Biochemist: The target is a nucleotide-binding universal stress UspA family protein from Pectinatus, and the sequence may be only one domain of it.
Target sequence: MREIKSILVPIDGSVHSERALEQAIYIAGLSQAELVVLYVIDLNTAVSAVERMSLDTYVPDDIDKEGKRVLEQAKKKVSAAKREASYVLKIGDPSKMILKYSKDKKSDLIVMGSRGLGTIKQIIMGSVSQYLVSRADCPVLIVR
Starting binder, a minibinder of 81 residues: SERRRAQERFLEAARAALRSASEDIARLFSPEQLEKAKELYAENPQHARLADGFLRALRAGRLTRRKAETVKRIIDDVADQ

Here is the predicted structure of the unmutated complex.
């Protein structure tokens, strides 16, 4: 088993991602690993919303508003547990971005929710978690 | 290819528009940054529509510094994934 020095926690504000963060905080406490909390703004959703709301607005001013809010909530939770973390906000395709980030930063463990926002309860694993389980270079802990 | 030609047309138009843009806007979009921007024309039509909207706003002089910084961030992150 590889030593866990860096834990990546993708979050999206869903209850599953919150549970994943709580689990990651616990594991980081046991292992003294660095904790990285990553929010990816799904560009497909963000661009579509802009086009529906206004043709005169080509780039939303508040594209990162929800991501900043979710990361701030995560920061409060991590701090309450007397831990520190890095907080990262990226824009793009969540699956590709999380995978690329984990490889570039050589993450030792990814801790993530089984499902994200908008995934129906009949689905055991959402598309992002399935993508990472099949392609990541490190263990992926799926939190239900 | 048709995608490559669309990317080249975008780059030419964006460079031309930036030559008449304000100094603040022009400084955000170096030649390297514009090369990255062509990646918005990959396989994703929503990304291509974003690139077209960016160009229209730039030509019309409607691109604020704040929006330009957001577009730059999108380009950087998309090119990096």
């Amino acid at each position: 088993m590889r030593e866990i020095k860096s834990i990546l926690v993708p979050i999206d504000g869903s209850v599953h991602s919150e549970r994943a963060l709580e689990q990651a905080i616990y594991i980081a406490g046991l292992s003294q690993a660095e904790l990285v909390v990553l929010y990816v703004i799904d560009l497909n959703t963000a661009v579509s919303a802009v086009e529906r709301m206004s043709l005169d607005t080509y780039v939303p001013d508040d594209i990162d508003k929800e991501g900043k809010r979710v990361l701030e909530q995560a920061k409060k939770k991590v701090s309450a547990a007397k831990r520190e973390a890095s907080y990262v906000l990226k824009i793009g395709d969540p699956s590709k971005m999380i995978l690329k980030y984990s490889k570039d930063k050589k993450s030792d463990l990814i801790v993530m929710g089984s499902r994200g926002l908008g995934t129906i309860k009949q689905i055991i694993m959402g598309s992002v978690s399935q993508y990472l389980v099949s392609r990541a270079d490190c263990p992926v802990l799926i939190v239900r | 290819s048709e995608r490559r030609r669309a990317q080249e047309r975008f780059l030419e138009a964006a460079r031309a528009a930036l030559r008449s843009a304000s100094e603040d806007i022009a400084r955000l979009f170096s030649p390297e940054q514009l090369e990255k921007a062509k990646e918005l024309y990959a396989e994703n039509p929503q990304h291509a529509r974003l690139a077209d909207g960016f160009l229209r706003a730039l030509r019309a002089g409607r691109l604020t510094r704040r929006k330009a910084e957001t577009v730059k961030r999108i380009i950087d992150d998309v090119a990096d994934q």
Every structure and every binding outcome discussed here is computed, and none has been measured at the bench. The first mutant pairs His47 to Thr with Asp77 to Asn. In the binder, His47 sits on helix 4 against the target's Leu43. Asp77, on helix 5, forms a salt bridge with the target's Lys90 and hydrogen-bonds to the backbone of Ile91. How does the pair fare?

Structural biologist: It is predicted to be strongly harmful, so the starting design remains the working design. The model finds no placement it trusts, leaving no new contacts to read. Asparagine is close to aspartate in size but uncharged, so losing the attraction to Lys90 is a plausible cause. The threonine could share the blame.

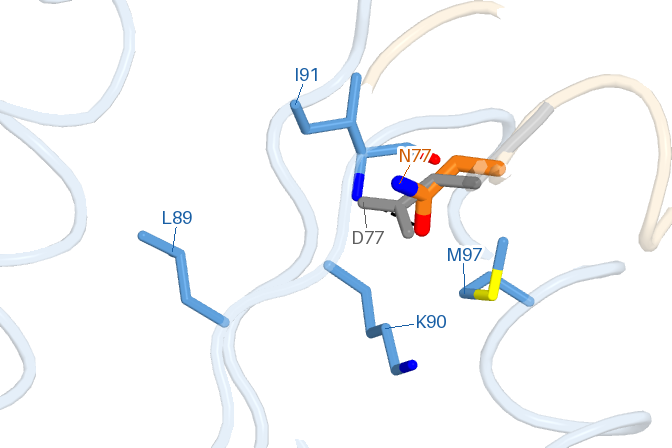
Asp77 to Asn, with the old side chain in gray, the new one in orange and the target's Leu89, Lys90, Ile91 and Met97 in blue. Dashes in these pictures mark polar contacts in a single prediction; only those that persist from model to model count as bonds in the text.

Biochemist: Next, Leu50 to Tyr together with Arg73 to Trp. Leu50 packs against the target's Val47 from helix 4. Arg73, on helix 5, pairs with the target's Asp64, hydrogen-bonds to the backbone of Leu89 and lies along Leu89 and Ile91.

Structural biologist: Computed binding goes down by a large margin, and the working design is unchanged. Again the model reaches no reliable pose. Tryptophan carries no positive charge to offer Asp64, which may explain part of the loss, but the two mutations can't be separated.

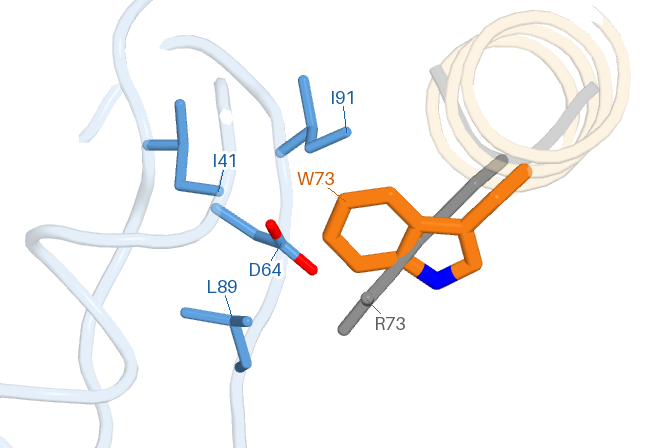
Arg73 to Trp, with the target's Ile41, Asp64, Leu89 and Ile91.

Biochemist: What about Asp77 to Val by itself? The old residue makes the Lys90 salt bridge and the hydrogen bond to the backbone of Ile91.

Structural biologist: This single mutation is predicted to be highly deleterious, and it isn't carried forward. No dependable binding pose emerges. Valine can neither pair with Lys90 nor hydrogen-bond through its side chain, so the likely problem is a lysine left without its partner.

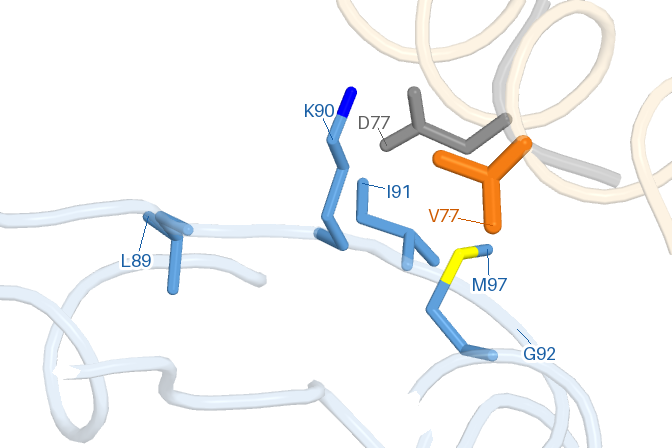
Asp77 to Val, laid onto the earlier design's pose, with the target's Leu89, Lys90, Ile91, Gly92 and Met97.

Biochemist: Now Phe54 to Trp, on helix 4. The phenylalanine makes only marginal contact with the target's Tyr58.

Structural biologist: The mutation is predicted to be beneficial, and the mutant becomes the working design. Trp54 packs against Tyr58 and hydrogen-bonds to its backbone. Elsewhere, the binder's Gln46 gains a hydrogen bond to Ser48 and its Arg62 a salt bridge with Asp56. Tryptophan is a larger aromatic that can also hydrogen-bond, which probably suits the neighborhood of Tyr58.

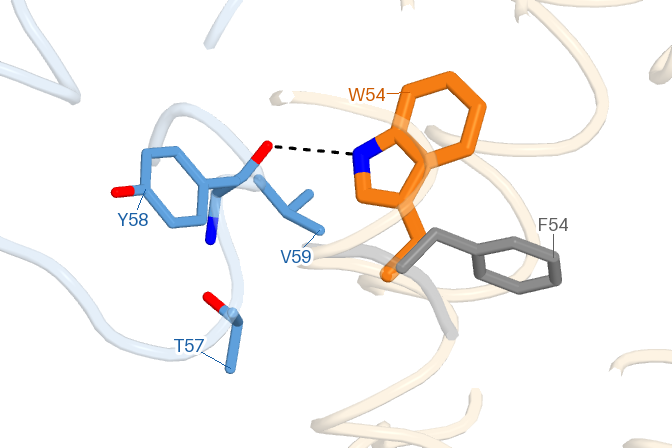
Phe54 to Trp, with the target's Thr57, Tyr58 and Val59.

Biochemist: The following mutant has Ala37 to Leu on helix 3 and Asp80 to Glu near the end of helix 5. Ala37 has no steady contact with the target. Asp80 touches it only through its own backbone, which hydrogen-bonds to Lys100.

Structural biologist: Computed binding goes up, so both mutations join the working design. Leu37 still doesn't reach the target. Glu80 forms a salt bridge with Lys90, while Asp77 gives up its own. The longer acidic side chain may help by reaching that lysine, but nothing here isolates Glu80 from Leu37.

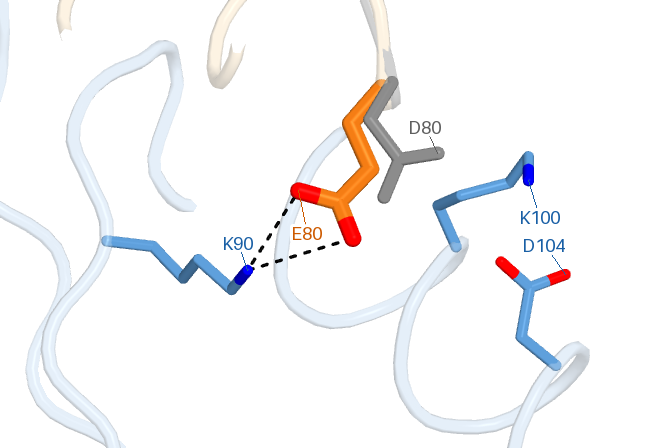
Asp80 to Glu, with the target's Lys90, Lys100 and Asp104.

Biochemist: Consider Ala16 to Glu, on helix 1, where the alanine makes no steady contact with the target.

Structural biologist: It is predicted to be harmful, and the working design stays as it was. Glu16 doesn't touch the target either. The changes appear at a distance: Trp54 loses its hydrogen bond to the backbone of Tyr58, while Arg49 and Ala57 gain packing. These contacts don't explain the drop.

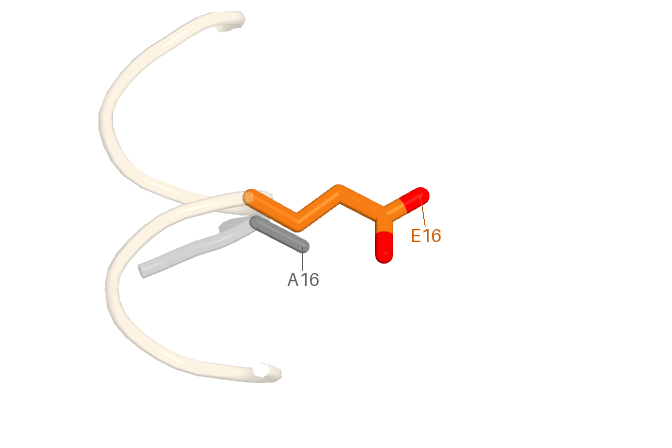
Ala16 to Glu, with no target residue close enough to be drawn.

Biochemist: Then Arg49 to Ser with Val78 to Ile. Arg49, on helix 4, pairs with the target's Glu51. Val78, on helix 5, lies at the margin of Leu43, Ile91 and Gly92.

Structural biologist: The pair is predicted to be severely deleterious and is dropped. Ser49 keeps a hydrogen bond to Glu51, and Ile78 packs on Leu43, yet neither rescues the mutant. Trading a charged pairing for a neutral one could weaken the hold on Glu51, though Ile78 may also contribute to the loss.

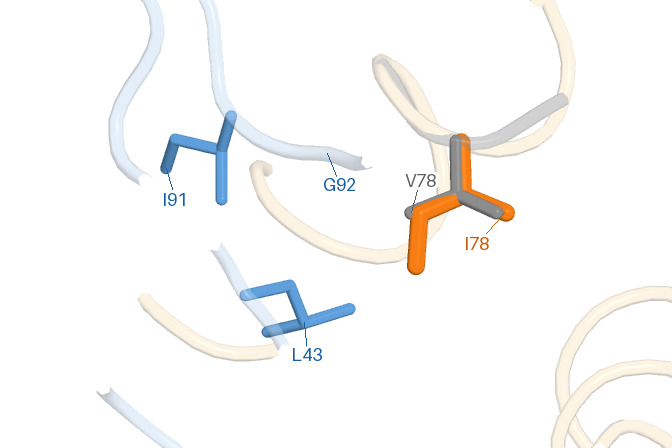
Val78 to Ile, with the target's Leu43, Ile91 and Gly92.

Biochemist: Arg73 to Tyr comes alone. In the working design, Arg73 has its salt bridge with Asp64 and packs on Ile91.

Structural biologist: Computed binding falls steeply, and Arg73 stays. The model can't place this mutant with confidence. Tyrosine is uncharged, so a lost attraction to Asp64 is the simplest reading.

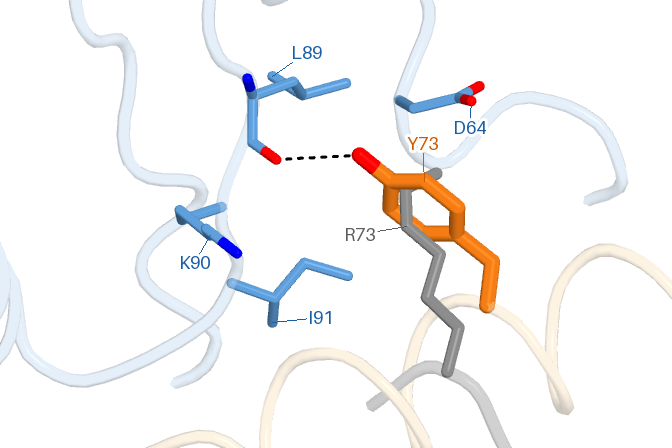
Arg73 to Tyr, with the target's Asp64, Leu89, Lys90 and Ile91.

Biochemist: And His47 to Leu? The histidine packs on Leu43 and hydrogen-bonds to the target's Asn44.

Structural biologist: It is predicted to be very harmful, and the histidine is kept. Leu47 makes only weak contact with Leu43, and the hydrogen bond to Asn44 is gone. A greasy side chain has no polar group to offer Asn44, which probably matters. Trp54 also loses its hydrogen bond to the backbone of Tyr58.

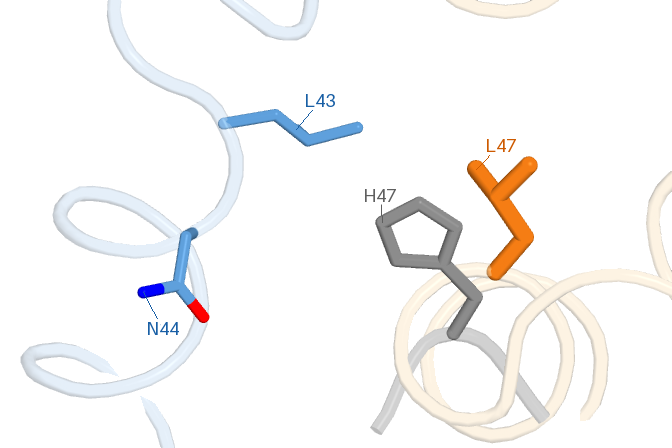
His47 to Leu, with the target's Leu43 and Asn44.

Biochemist: Arg62 to His is the next mutation. Arg62 lies in the loop before helix 5 and hydrogen-bonds to the backbone of the target's Asp56.

Structural biologist: This one is predicted to be neutral, so the working design keeps its arginine. His62 only grazes Asp56 and Thr57. Gln46 gains contact with Asn44, and Leu50 with Leu43, which may offset the lost hydrogen bond.

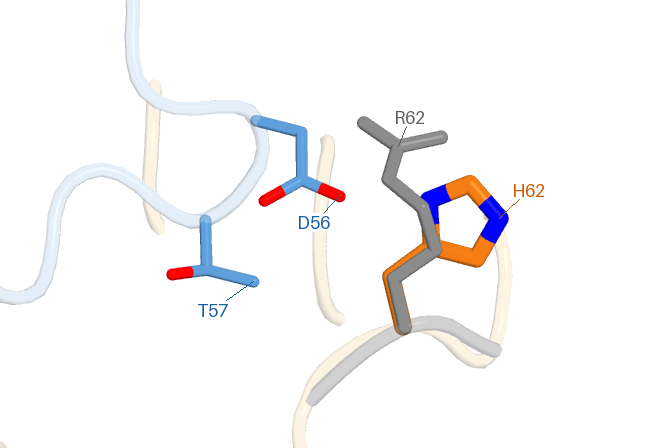
Arg62 to His, with the target's Asp56 and Thr57.

Biochemist: Lys67 to Asp reverses a charge near the start of helix 5. The lysine hydrogen-bonds to the target's Thr57 and packs on Thr57 and Val59.

Structural biologist: The mutation is predicted to be helpful, and the mutant becomes the working design. The binder shifts in its pose, and Asp67 now packs on Met53 and Tyr58 and hydrogen-bonds to Tyr58. A short, polar side chain seems to fit beside that tyrosine. His47 loses its packing on Leu43, while Gln46 takes up contact there.

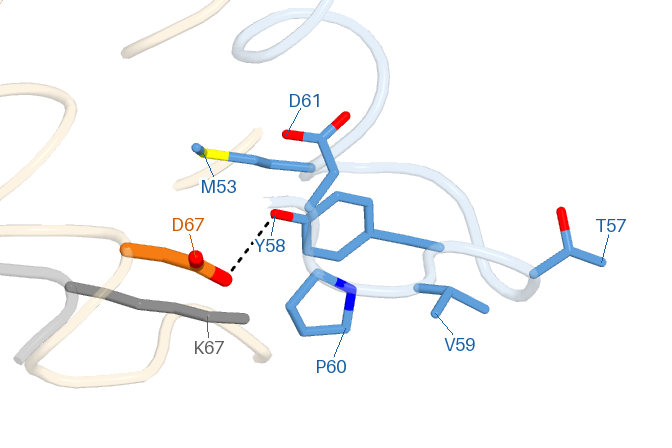
Lys67 to Asp, with the target's Met53, Thr57, Tyr58, Val59, Pro60 and Asp61.

Biochemist: Two mutations to leucine follow: Gln33 on helix 3, which has no steady target contact, and Ala60 on helix 4, which packs on the target's Ser54.

Structural biologist: Together they are predicted to be harmful, and neither is adopted. The pose shifts, and Leu60 loses touch with Ser54, as does Leu50 with Val50. Trp54 regains its contacts with Tyr58, but that isn't enough. The bulkier side chain may not fit where Ala60 sat, although Leu33 could also be responsible.

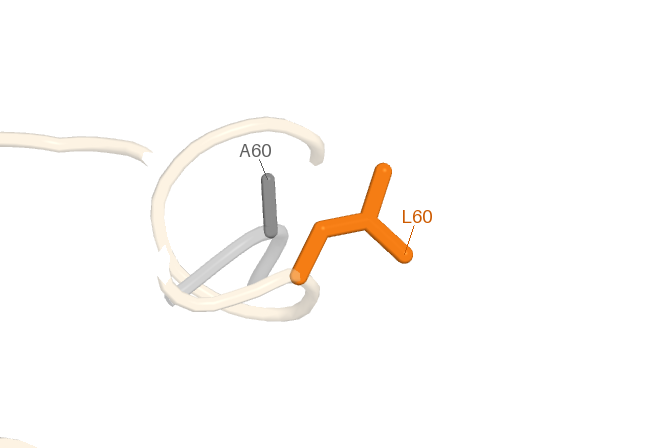
Ala60 to Leu, with the old binder laid onto the new pose and no target residue close enough to be drawn.

Biochemist: Here Leu50 to Gln is joined by Arg62 to Met. Leu50 packs on Val47 and Val50. Arg62 now has a salt bridge with Asp56 and hydrogen bonds to the backbone of Ser54 and Leu55.

Structural biologist: Computed binding drops sharply, and both old residues stay. There is no credible pose to inspect. Glutamine is a poorer match than leucine for two valines, and methionine can't pair with Asp56. Either loss could be the cause.

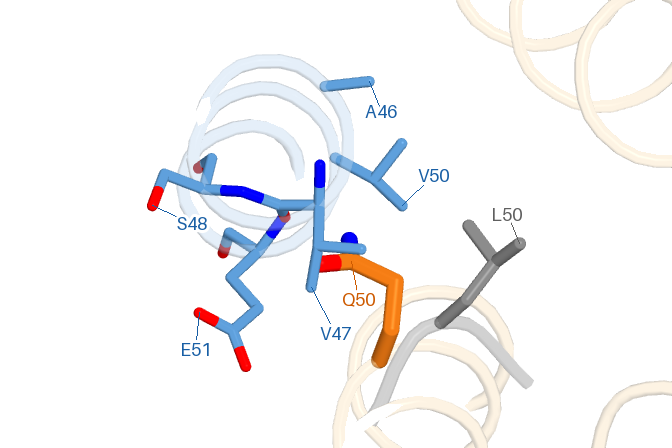
Leu50 to Gln, laid onto the earlier design's pose, with the target's Ala46, Val47, Ser48, Val50 and Glu51.

Biochemist: Gln81 to Tyr changes the binder's final residue. Gln81 hydrogen-bonds to the backbone of Asp93 and packs on Lys96 and Met97.

Structural biologist: It is predicted to be strongly deleterious, leaving the working design unchanged. Yet Tyr81 keeps that hydrogen bond and packs more widely, adding Asp93 and Lys100. The pose shifts, and Leu50 loses Val50. Local contacts alone would suggest a better result, so the cause remains unclear.

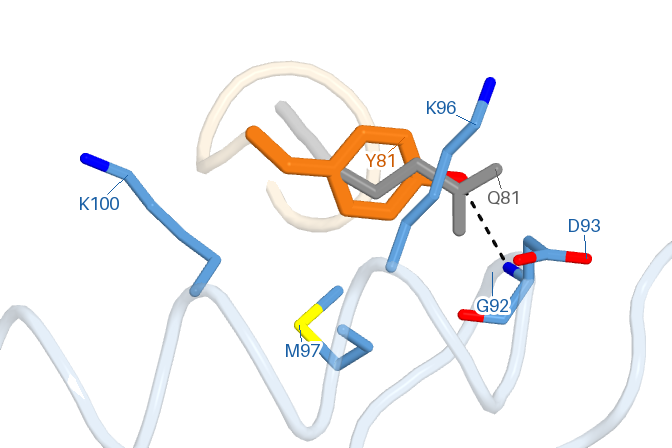
Gln81 to Tyr, with the target's Gly92, Asp93, Lys96, Met97 and Lys100.

Biochemist: Arg73 to Tyr returns, this time with Asp67 in place. Arg73 still has its salt bridge with Asp64.

Structural biologist: The mutation is again predicted to be very harmful, and it is rejected. Now the model does show contacts: Tyr73 packs on Ile91, but the salt bridge is gone. Packing doesn't appear to make up for the missing positive charge.

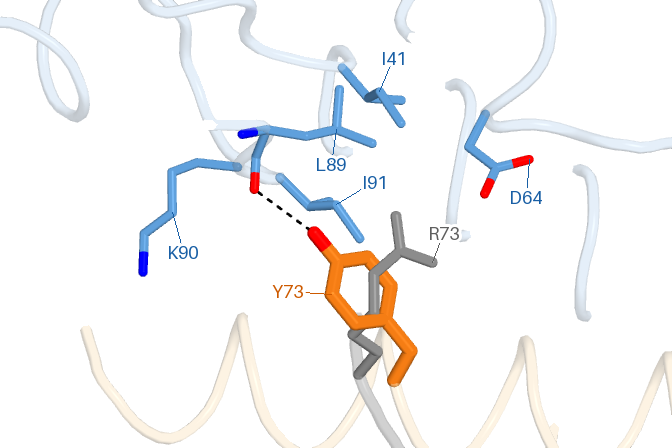
Arg73 to Tyr in the design carrying Asp67, with the target's Ile41, Asp64, Leu89, Lys90 and Ile91.

Biochemist: Asp67 to Pro tests the newer residue, which packs on Met53 and Tyr58 and hydrogen-bonds to Tyr58.

Structural biologist: Computed binding goes down a great deal, so Asp67 stays. Pro67 still packs on Tyr58, but the hydrogen bond and the contact with Met53 disappear as the pose shifts. Proline's side chain has no polar group, a likely handicap beside Tyr58.

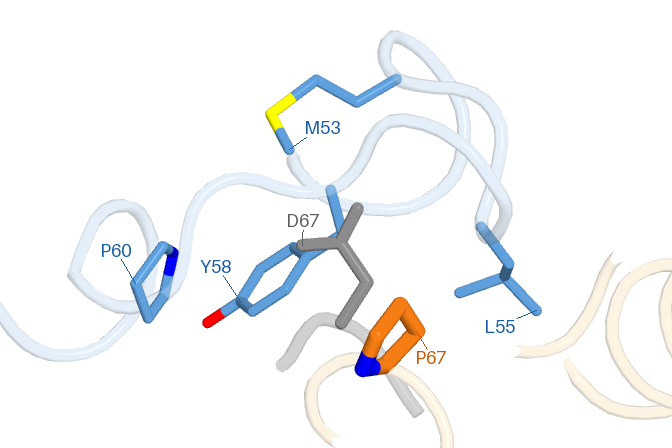
Asp67 to Pro, with the target's Met53, Leu55, Tyr58 and Pro60.

Biochemist: Would Asp67 to Gln behave differently? It removes the charge but keeps a polar side chain.

Structural biologist: It, too, is predicted to be highly deleterious, and it isn't kept. Gln67 turns to Val59 and Asp61, hydrogen-bonding to the backbone of Val59, and leaves Met53 and Tyr58. The pose shifts as well. Polarity alone is evidently not enough; the longer, neutral side chain seems to settle elsewhere.

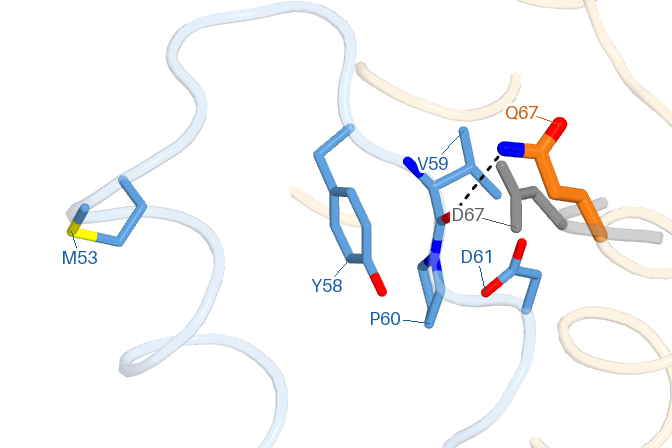
Asp67 to Gln, with the target's Met53, Tyr58, Val59, Pro60 and Asp61.

Biochemist: This mutant puts phenylalanine at two helix 5 positions, Arg66 and Ile74. Arg66 scarcely meets the target's Asp62, while Ile74 packs on Ala46, Ile63 and Ile91.

Structural biologist: The pair is predicted to be severely harmful, and the working design stands. Phe66 has no steady target contact. Phe74 keeps its predecessor's neighbors and adds Val50, while Gln81 loses Lys96. The added packing doesn't explain the fall, and the two mutations can't be told apart.

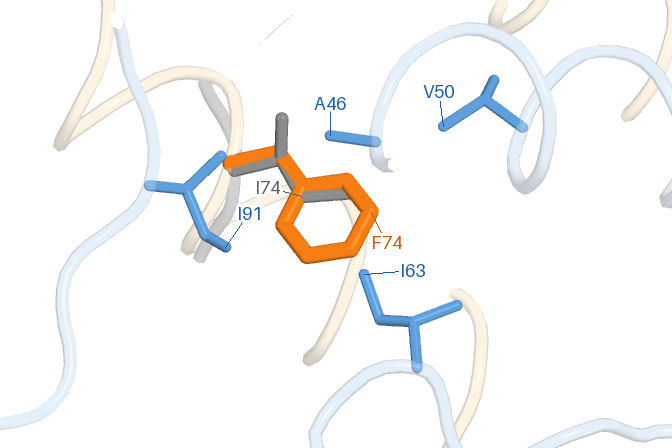
Ile74 to Phe, with the target's Ala46, Val50, Ile63 and Ile91.

Biochemist: Which design is best overall, then?

Structural biologist: The one carrying Phe54 to Trp, Ala37 to Leu, Asp80 to Glu and Lys67 to Asp. Its predicted binding is far better than the starting design's.
Final design: SERRRAQERFLEAARAALRSASEDIARLFSPEQLEKLKELYAENPQHARLADGWLRALRAGRLTRRDAETVKRIIDDVAEQ

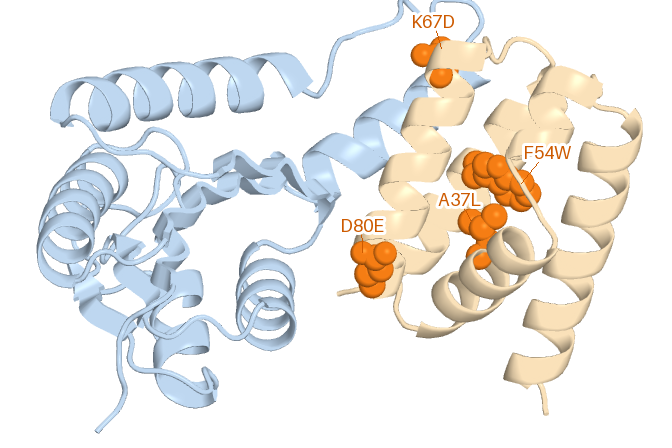
The whole final complex, with the target in pale blue, the binder in pale orange and the side chains that differ from the start as orange spheres.

Biochemist: What does this target want from a binder?

Structural biologist: The predictions favor charges matched to its own. Position 73 needs a positive side chain for Asp64; tyrosine fails there twice, and tryptophan fails in a pair. Position 77 needs an acid for Lys90 and the backbone of Ile91. Arg49 probably serves Glu51 in the same way, though its only test is a paired one.

Around Tyr58, the predictions favor aspartate at 67 over lysine, proline or glutamine, and tryptophan at 54 over phenylalanine. Trp54's contact with Tyr58 isn't steady in the final pose, so its benefit may be partly indirect.

Biochemist: And the greasy patch?

Structural biologist: Leu50 and Ile74 cover it, meeting Val47, Val50, Ala46, Ile63 and Ile91. Keeping them is the safer choice, though their replacements were tested only in pairs. His47 shouldn't become leucine, nor Gln81 tyrosine. Arg62 tolerates histidine, at least before Asp67 arrives. The main things to avoid are removing a charge that has a partner, and assuming that more packing means stronger predicted binding. Even Ala16, far from the target, is predicted to be worse as glutamate.